Designing a minibinder against a BclA C-terminal domain-containing protein

The target is a BclA C-terminal domain-containing protein from Bacillaceae, possibly just one domain of it, with this sequence: MHDKEKDCKCRVVPPPPQGPPGKQGPQGPMGPQGPMGIPGIPGSALGFCEIFNISQQITTPMSGDLVMLPDLGPCEGFATTMPTNNEIMIPATGFYQITYSIDVSLGQGDMLVFRVLINGNGLSKSQSVSQSDGAGMNSSRTTVSRTMLQDLNMGDTIEVEVVNATLTGQNGYLFPVLDIIRYT

Our starting design is a minibinder of 91 residues: DEELIEIIEELLYEFAELYSQGEILARNRVLRKIQKLLRKYGKNYRIYFNEKEEKFYVINKYGEIKASIPIEVVLERKSEEEVREFLKVLQ

The two are predicted to dock like this:
């Protein structure tokens, strides 16, 4: 999807031409009004970056592990020549949208808790909890995701942490995705 | 600082050994230890491993590569000087 970089110069709806026909005095030239920052349509993205894991193999993590995101997706406006190391580095101080989406495979009593880390520090509003209360012999499969808006600074690193992993068997997660969109 | 460099050097050797053994989760935890140490000591650098190129990179907060070393060199331990030179940028 293309967000047009061009801000729409919103023309104020001109009022109906009203006014008595007046004398046509000399009109001074309208000074050129350089466009000052036109209020634009909100939501034009300045960049985006995605890392993910395409593996169909379930990862069985321990508490404290980073979610493995070794694959680079679309990435524009970020420092993207660097290897993915389960994280995205923020290219400029600004306002961002952070989204993660992860499939989980949970047996009876299993729990997975994820959150976003900013420079290794947990972002509480990003936390998700997945817990199975009765899958018996069969594991349940579902998707968890969280989206949040966040001011970030140049050089910040964004990762996804497994806060808690209480897992049986070969359960865990798969198909994780981390997306970041820069709005300012 | 010299203690930090010695600790990171040993962690790089540990990472390389785990990489050669195919221990994916364990090596990722080693790399995270390195990042935590850099943060703890106030270093504005990250150490990344590029699996496709099989190289470590030291990268500053602007995303600029300041040093690189092939994992093959780390695995062979042929020259501690090469690993220490790679880590010198952290000083």
């Amino acid at each position: 999807m293309h967000d047009k970089e061009k801000d729409c110069k919103c023309r104020v709806v001109p009022p109906p031409p009203q006014g008595p026909p007046g004398k046509q005095g000399p009109q001074g030239p309208m000074g050129p009004q350089g466009p000052m920052g036109i209020p634009g349509i909100p939501g034009s993205a300045l960049g985006f970056c995605e890392i993910f894991n395409i593996s169909q193999q379930i990862t069985t993590p321990m508490s404290g592990d980073l979610v493995m995101l070794p694959d680079l997706g679309p990435c524009e406006g970020f420092a993207t020549t660097m290897p993915t190391n389960n994280e995205i580095m923020i290219p400029a101080t600004g306002f961002y949208q952070i989204t993660y989406s992860i499939d989980v495979s949970l047996g009876q009593g299993d729990m997975l808790v994820f959150r976003v880390l900013i420079n290794g520090n947990g972002l509480s509003k990003s936390q998700s909890v997945s817990q199975s209360d009765g899958a018996g012999m069969n594991s349940s499969r579902t998707t968890v995701s969280r989206t949040m808006l966040q001011d970030l600074n140049m050089g910040d690193t964004i990762e996804v942490e497994v806060v808690n992993a209480t897992l049986t068997g070969q359960n865990g997660y798969l198909f994780p995705v981390l997306d970041i969109i820069r709005y300012t | 600082d010299e203690e930090l460099i010695e600790i990171i050097e040993e962690l790089l050797y540990e990472f390389a050994e785990l990489y050669s053994q195919g221990e994916i989760l364990a090596r990722n935890r080693v790399l995270r230890k390195i990042q935590k140490l850099l943060r703890k000591y106030g270093k504005n650098y990250r150490i990344y491993f590029n699996e496709k190129e099989e190289k470590f990179y030291v990268i500053n907060k602007y995303g600029e590569i300041k040093a690189s070393i092939p994992i093959e060199v780390v695995l062979e331990r042929k020259s501690e000087e090469e690993v220490r030179e790679f880590l010198k940028v952290l000083q």

The structures we will discuss are computed rather than measured, so every effect on binding is a prediction.

Let's begin with the site. The target's strands present the acidic E87, E159 and E161, with M89, G155 and T157 nearby. Its loops add the methionines M62, M68, M82 and M154, along with L66, the acidic D65 and polar residues such as T59, N85, N86 and N119.

The binder approaches mainly with its second helix and first strand. Along the helix, I24 and L25 rest against the target's M68, L31 meets its N85, and R29, R32 and R39 reach its D65, E161 and N119, respectively. On the strand, R46 and Y48 converge on the target's E87 and M89. Farther along the binder, I59 and Y62 touch the target's M82 and M154.

Each variant is built on the best design so far, which we call the parent, and is compared with it. Substitutions are always in the binder.

Variant 1. We change Q to K at position 35 and R to Y at position 46, and the modelled interaction gets much weaker. In the parent, Q35 on the second helix only grazes the target's N85, while R46 on the first strand forms salt bridges with the target's E87 and E159 and lies against M89 and T157. Tyrosine cannot supply that positive charge, which may matter. But the variant has no reliable placement on the target, so we cannot read its new contacts or divide the blame.

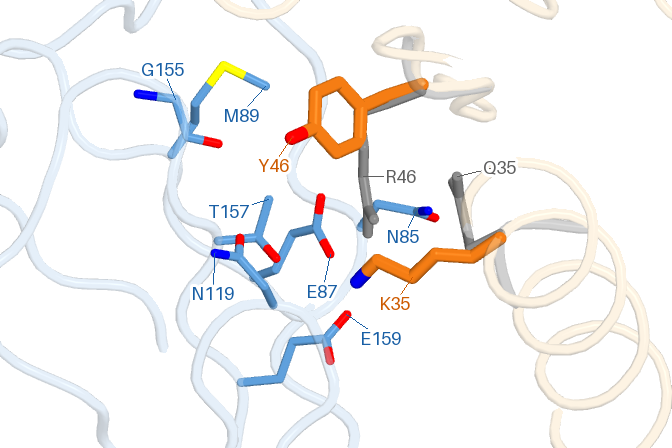
R to Y at 46 and Q to K at 35, laid onto the parent's pose near the target's N85, E87, M89 and E159, with old side chains gray, new ones orange and target residues blue. The close-ups each come from a single predicted structure, whose polar contacts are dashed; only those that persist from model to model count as bonds in the text.

Variant 2. With L to E at position 31 and N to G at position 50, the modelled interaction again weakens sharply, and the docking is uncertain. The parent's L31 leans on the target's N85, whereas N50, in the first strand, makes no lasting contact. Glutamate brings negative charge toward an already acidic surface, and glycine tends to destabilize strands, so either could be responsible.

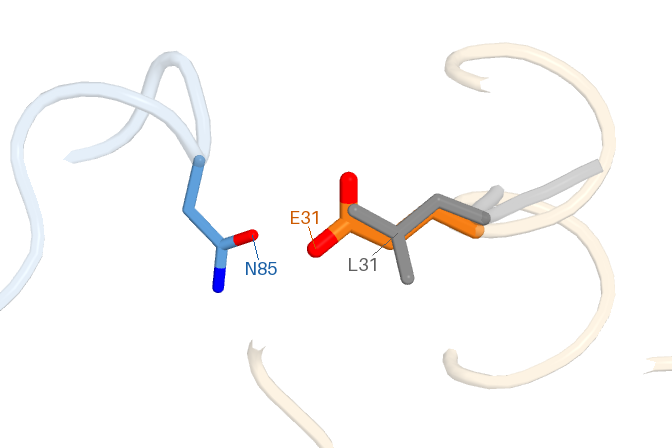
L to E at position 31, beside the target's N85.

Variant 3. Next come Y to M at position 48 and Y48's neighbour on the second strand, I to M at position 59. The modelled interaction gets weaker. Methionine at 48 still touches the target's P83, N85 and E87, but it loses the tyrosine's hydrogen bond to E87 and its contact with M89. Methionine at 59 lets go of the target's M82. The binder shifts, and its R39 gains a hydrogen bond to the target's T157, evidently too little to compensate. Tyrosine's combination of a broad ring and a hydroxyl seems suited to this partly greasy, partly acidic patch.

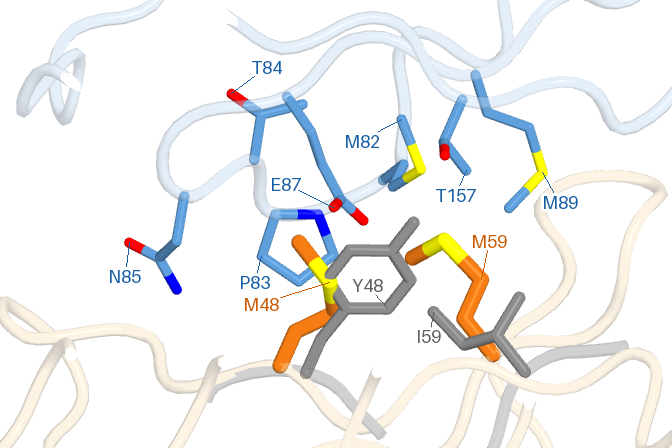
Y to M at 48 and I to M at 59, with the target's M82, P83, N85, E87 and M89.

Variant 4. Q to L at position 35, together with N to R at position 50, makes the modelled interaction far weaker. Neither original residue does much at the interface, apart from Q35 brushing the target's N85, and the variant finds no dependable pose. Leucine may be a poor match for such polar surroundings, or arginine may be too bulky, but the contacts do not tell us.

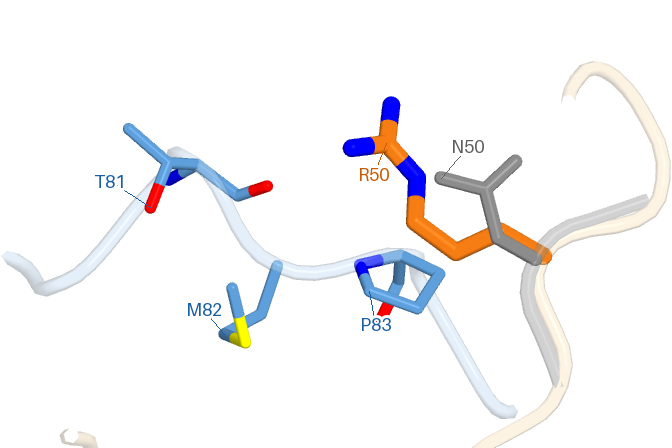
N to R at position 50, laid onto the parent's pose near the target's T81, M82 and P83.

Variant 5. Now we take R to H at position 46 and G to W at position 63. The modelled interaction loses a great deal of strength, and the binder's placement becomes doubtful. Histidine is shorter than arginine and mostly neutral, so it is unlikely to keep the salt bridges to the target's E87 and E159. The binder's loop residue G63 just skims the target's A79 and M89, and there may be no room for tryptophan.

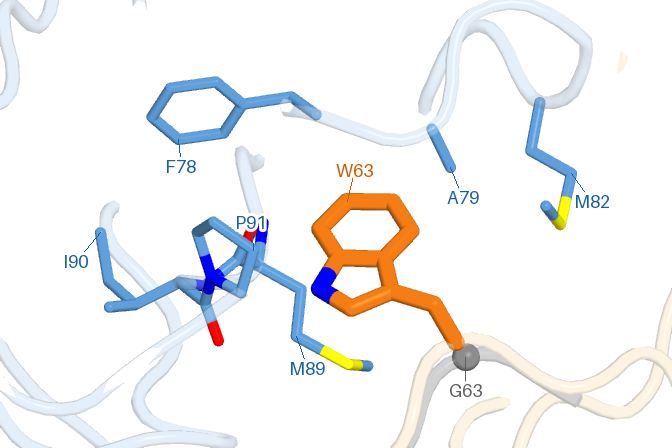
G to W at position 63, near the target's F78, A79, M82 and M89.

Variant 6. Changing L to R at position 25 and I to M at position 65 leaves the modelled interaction much weaker, without a trustworthy pose. The parent's L25 sits against the target's T59 and M68, while I65, in a loop, has no regular partner. A plausible reading is that a long, charged side chain fits badly where leucine made a compact nonpolar contact, though the second substitution may contribute.

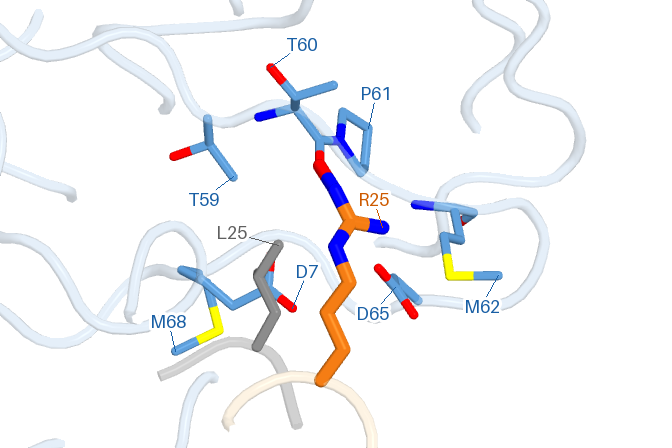
L to R at position 25, near the target's T59, M62, D65 and M68.

Variant 7. This one has R to L at position 32 and K to Y at position 61, and the modelled interaction falls off steeply. Consider what R32 does in the parent: it hydrogen bonds to the backbone of the target's G64, lies along L66 and forms a salt bridge with E161. Leucine could imitate only the nonpolar part. The binder's loop residue K61 lightly touches the target's M89, M154 and G155. With no convincing pose for the variant, the lost polar contacts at 32 remain only a suspect.

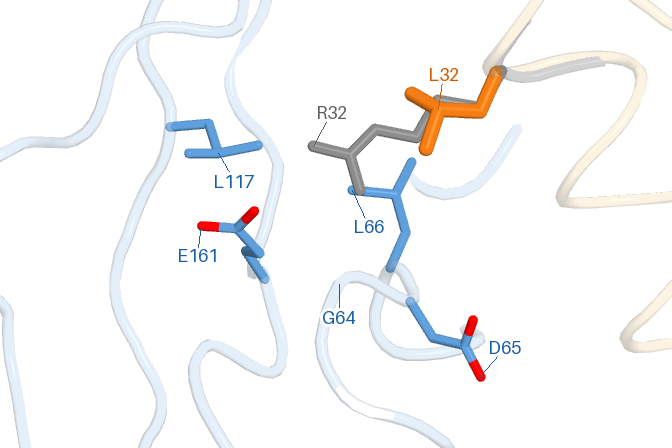
R to L at position 32, laid onto the parent's pose by the target's G64, D65, L66 and E161.

Variant 8. We try R to T at position 29 with I to Y at position 59. The result is a much weaker modelled interaction and another unresolved pose. The parent's R29 rests on the target's M62 and pairs with D65, and threonine has neither the reach nor the charge for that job. Tyrosine, meanwhile, may crowd the spot where I59 meets the target's M82.

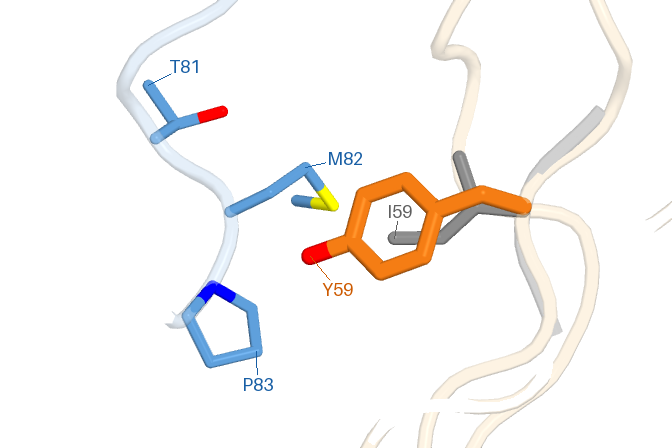
I to Y at position 59, laid onto the parent's pose near the target's T81, M82 and P83.

Variant 9. With L to D at position 31 and I to V at position 65, the modelled interaction gets weaker. Aspartate still touches the target's N85, and position 65 stays clear of the interface. The binder moves, however: its L25 loses the target's T59, while its N28 and R39 pick up the target's M68 and T157. Both variants with an acid at 31 have lost ground, which suggests that negative charge is unwelcome there, although neither tests it alone.

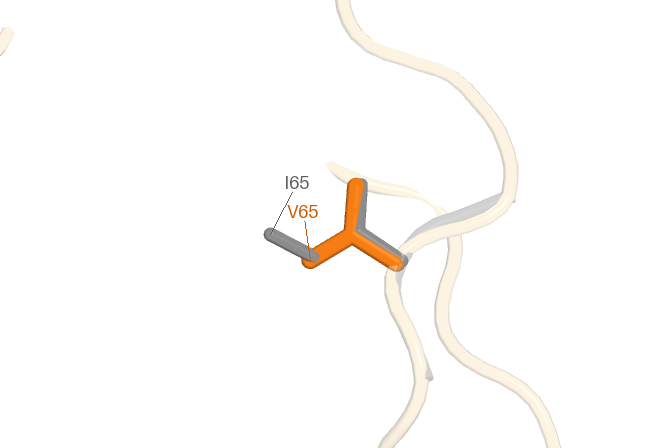
I to V at position 65, with the old binder laid onto the new pose and no target residue close enough to draw.

Variant 10. Here we pair Q to K at position 35 with Y to R at position 62. The modelled interaction gets stronger, and this becomes the parent. Where glutamine only grazed the target's N85, lysine hydrogen bonds to that residue's backbone and forms salt bridges with E87 and E159. Arginine at 62 keeps tyrosine's contact with the target's M154. As the pose adjusts, the binder's R39 gains the target's G120 and T157, L25 loses T59, and R46 gives up its salt bridge to E159. Lysine meeting the acidic pair is the likeliest explanation, though it is not isolated. Notice that the same substitution appears in variant 1, so its benefit, if any, depends on what accompanies it.

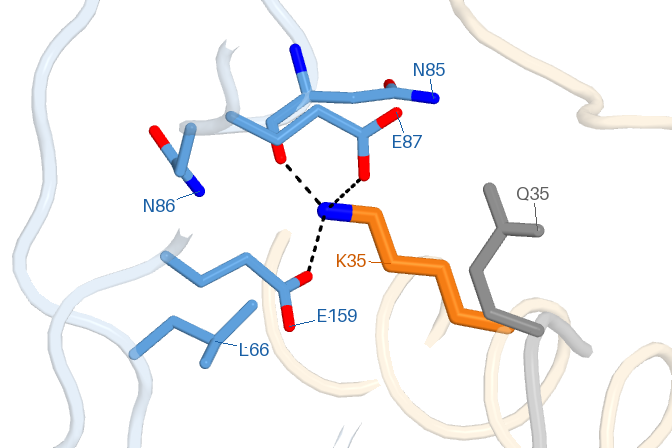
Q to K at position 35, with the target's N85, N86, E87 and E159.

Variant 11. E to F at position 51 and K to L at position 61, both in loops, weaken the modelled interaction. Phenylalanine, like glutamate before it, hardly reaches the target's T84. Lysine at 61 lay against the target's G155, whereas leucine only skims M89, M154 and G155. The binder's N28 gains the target's M68, but the new hydrophobic side chains seem to find little surface to bury against.

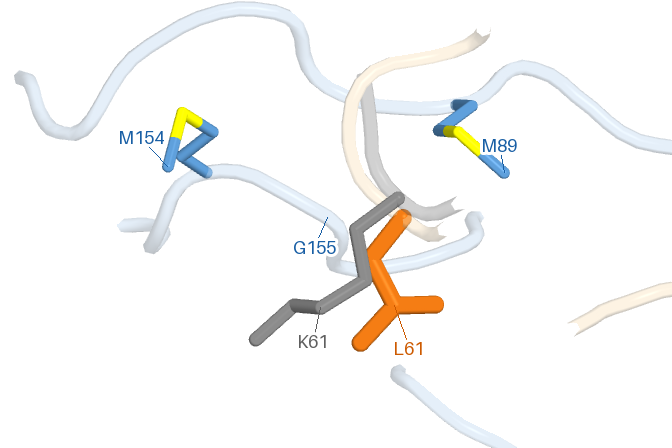
K to L at position 61, near the target's M89, M154 and G155.

Variant 12. We make L to V at position 4 and R to K at position 32, and the modelled interaction strengthens, so both are carried forward. Position 4, in the first helix, is away from the target either way. Lysine at 32 does what arginine did, engaging the target's G64 backbone, L66 and E161. A flexible stem with a positive tip evidently fits here, but the unchanged contacts do not explain the gain.

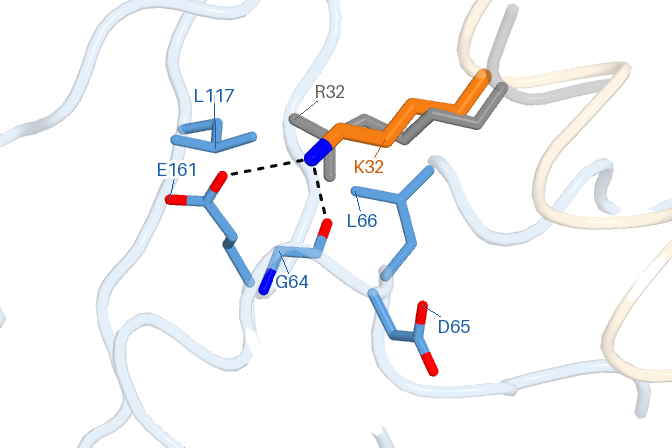
R to K at position 32, with the target's G64, D65, L66 and E161.

Variant 13. After L to F at position 25 and R to I at position 62, the modelled interaction is far weaker. Yet phenylalanine keeps the target's M68 and adds T59, and isoleucine still touches the target's M154. The contacts offer no explanation. The ring may fit awkwardly, or losing a positive charge near an acidic target may be costly; either way, touching more residues does not guarantee a better prediction.

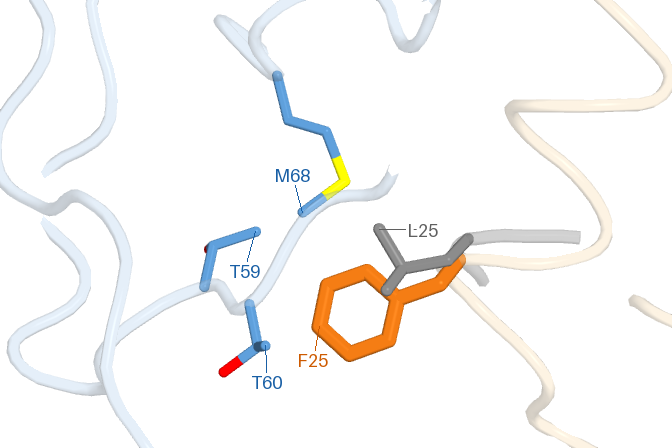
L to F at position 25, beside the target's T59, T60 and M68.

Variant 14. Putting K to F at position 32 alongside Y to V at position 48 greatly weakens the modelled interaction. Phenylalanine lies against the target's D65 and L66 but cannot make the hydrogen bond to G64 or the salt bridge to E161. Valine touches the target's P83 and N85 but loses E87, hydrogen bond included. The binder also shifts, pulling its L25 off the target's M68. As variants 3 and 7 hinted, nonpolar contact seems an inadequate replacement at these positions.

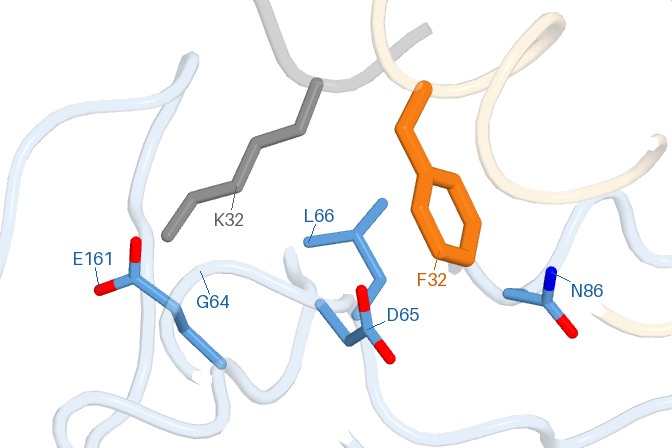
K to F at position 32, with the target's G64, D65, L66 and E161.

Variant 15. With R to N at position 39 and I to L at position 47, the modelled interaction is about unchanged, and we keep the parent. Asparagine retains the hydrogen bond to the backbone of the target's N119, but gives up arginine's packing against N119 and G120, its hydrogen bond to T157 and its salt bridge to E159. Position 47 still just brushes the target's N85, and the binder's I59 gains the target's M82. Either arginine's extra contacts add little, or the other changes offset their loss.

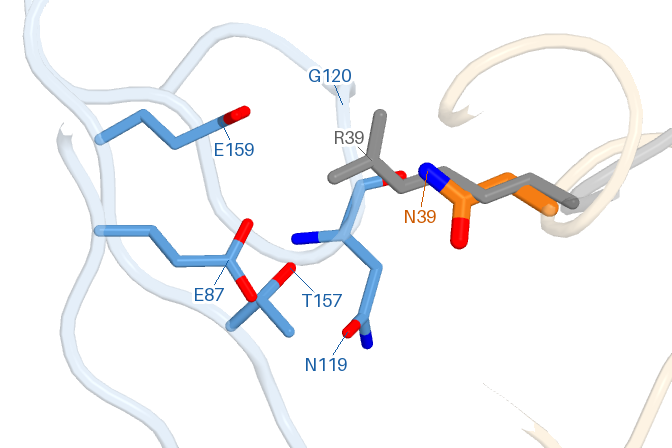
R to N at position 39, near the target's N119, G120, T157 and E159.

Variant 16. We combine K to R at position 32 with K to L at position 61, and the modelled interaction gets weaker. The pose shifts, but arginine keeps lysine's contacts with the target's G64, L66 and E161, even adding some packing against E161, and leucine still meets the target's G155. The result fits a preference for lysine at 32, as in variant 12, or at 61, as in variant 11. The contacts cannot settle which.

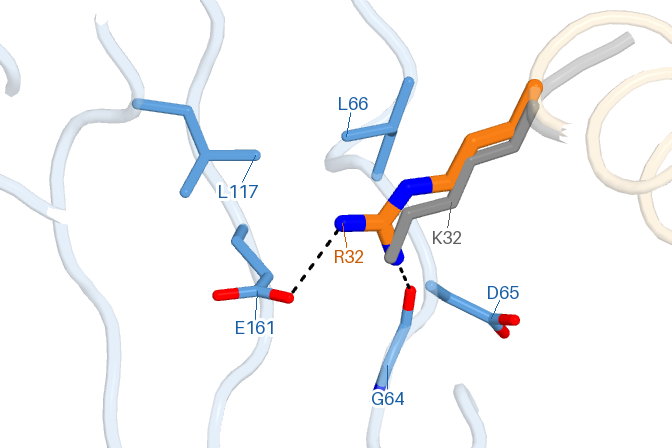
K to R at position 32, with the target's G64, D65, L66 and E161.

Variant 17. I to V at position 59 and S to N at position 79 give a stronger modelled interaction and a new parent. The smaller valine actually loses isoleucine's contact with the target's M89, and position 79, in a loop, has no steady contact before or after. What we do see is the binder's K61 gaining the target's M154. Trimming position 59 may let the nearby loop settle closer, but that is an inference.

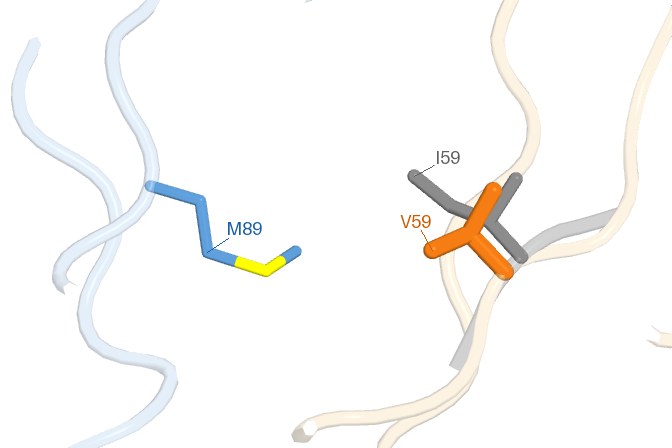
I to V at position 59, near the target's M89.

Variant 18. With N to S at position 28 and R to Y at position 46, the modelled interaction becomes much weaker. Serine, on the second helix, keeps the hydrogen bond to the target's N86 and adds contact with M68. Tyrosine keeps the target's T157 and adds M89 and a hydrogen bond to the backbone of G155. Elsewhere, the binder's L25 regains the target's T59, but I24, R29 and K61 lose their packing against the target's M68, D65 and M154, respectively. In this parent R46 has no salt bridge to lose, so broken ion pairs cannot account for every setback at 46. Its overall charge or flexible shape may be what matters.

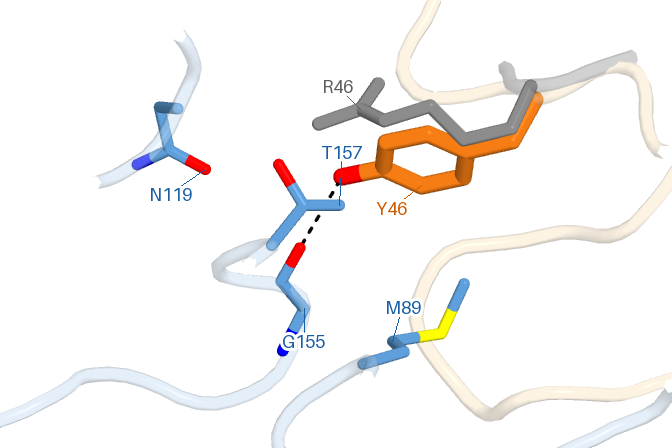
R to Y at position 46, with the target's M89, N119, G155 and T157.

The best design overall is therefore variant 17: DEEVIEIIEELLYEFAELYSQGEILARNRVLKKIKKLLRKYGKNYRIYFNEKEEKFYVVNKRGEIKASIPIEVVLERKNEEEVREFLKVLQ

It carries V4, K32, K35, V59, R62 and N79. Its modelled interaction is much stronger than that of the starting design, and its interface is predicted with confidence.

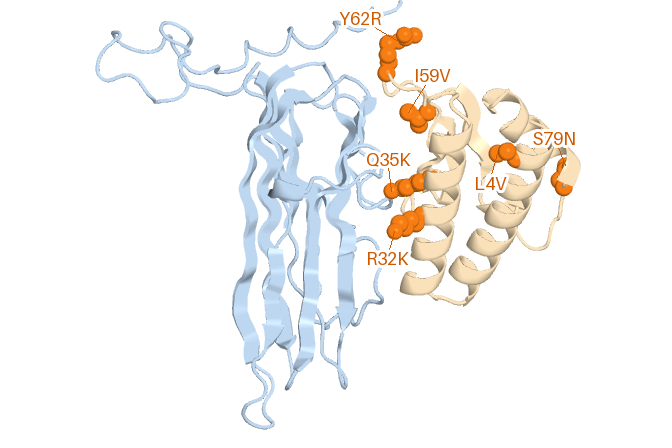
The final complex, with the target pale blue, the binder pale orange and the side chains that differ from the start as orange spheres.

So what does this target want? The predictions favor a helix that presents long, positive side chains to its acidic residues: the binder's R29 to D65, K32 to E161 and the G64 backbone, and K35 to E87, E159 and the N85 backbone. The binder's R39 reaches the target's N119, T157 and E159, though a variant with asparagine there does about as well.

Around those charges, the predictions favor aliphatic side chains, with the binder's I24 and L25 on the target's M68 and its L31 on the target's N85. The binder's N28 supplies a hydrogen bond to the target's N86. On the first strand, they favor keeping R46 by the target's T157, and Y48 with its ring against the target's M82 and M89 and its hydrogen bond to E87. Beyond that, they favor a small valine at 59, with K61 and R62 beside the target's M154.

The changes to avoid, on these predictions, are acids at 31, nonpolar replacements at 32, 48 and 61, rings at 46, and bulkier side chains at 25. Because every substitution comes with a partner, these are preferences drawn from pairs, and the most consistent is to keep positive charge and hydrogen-bond donors facing the target's acidic surface.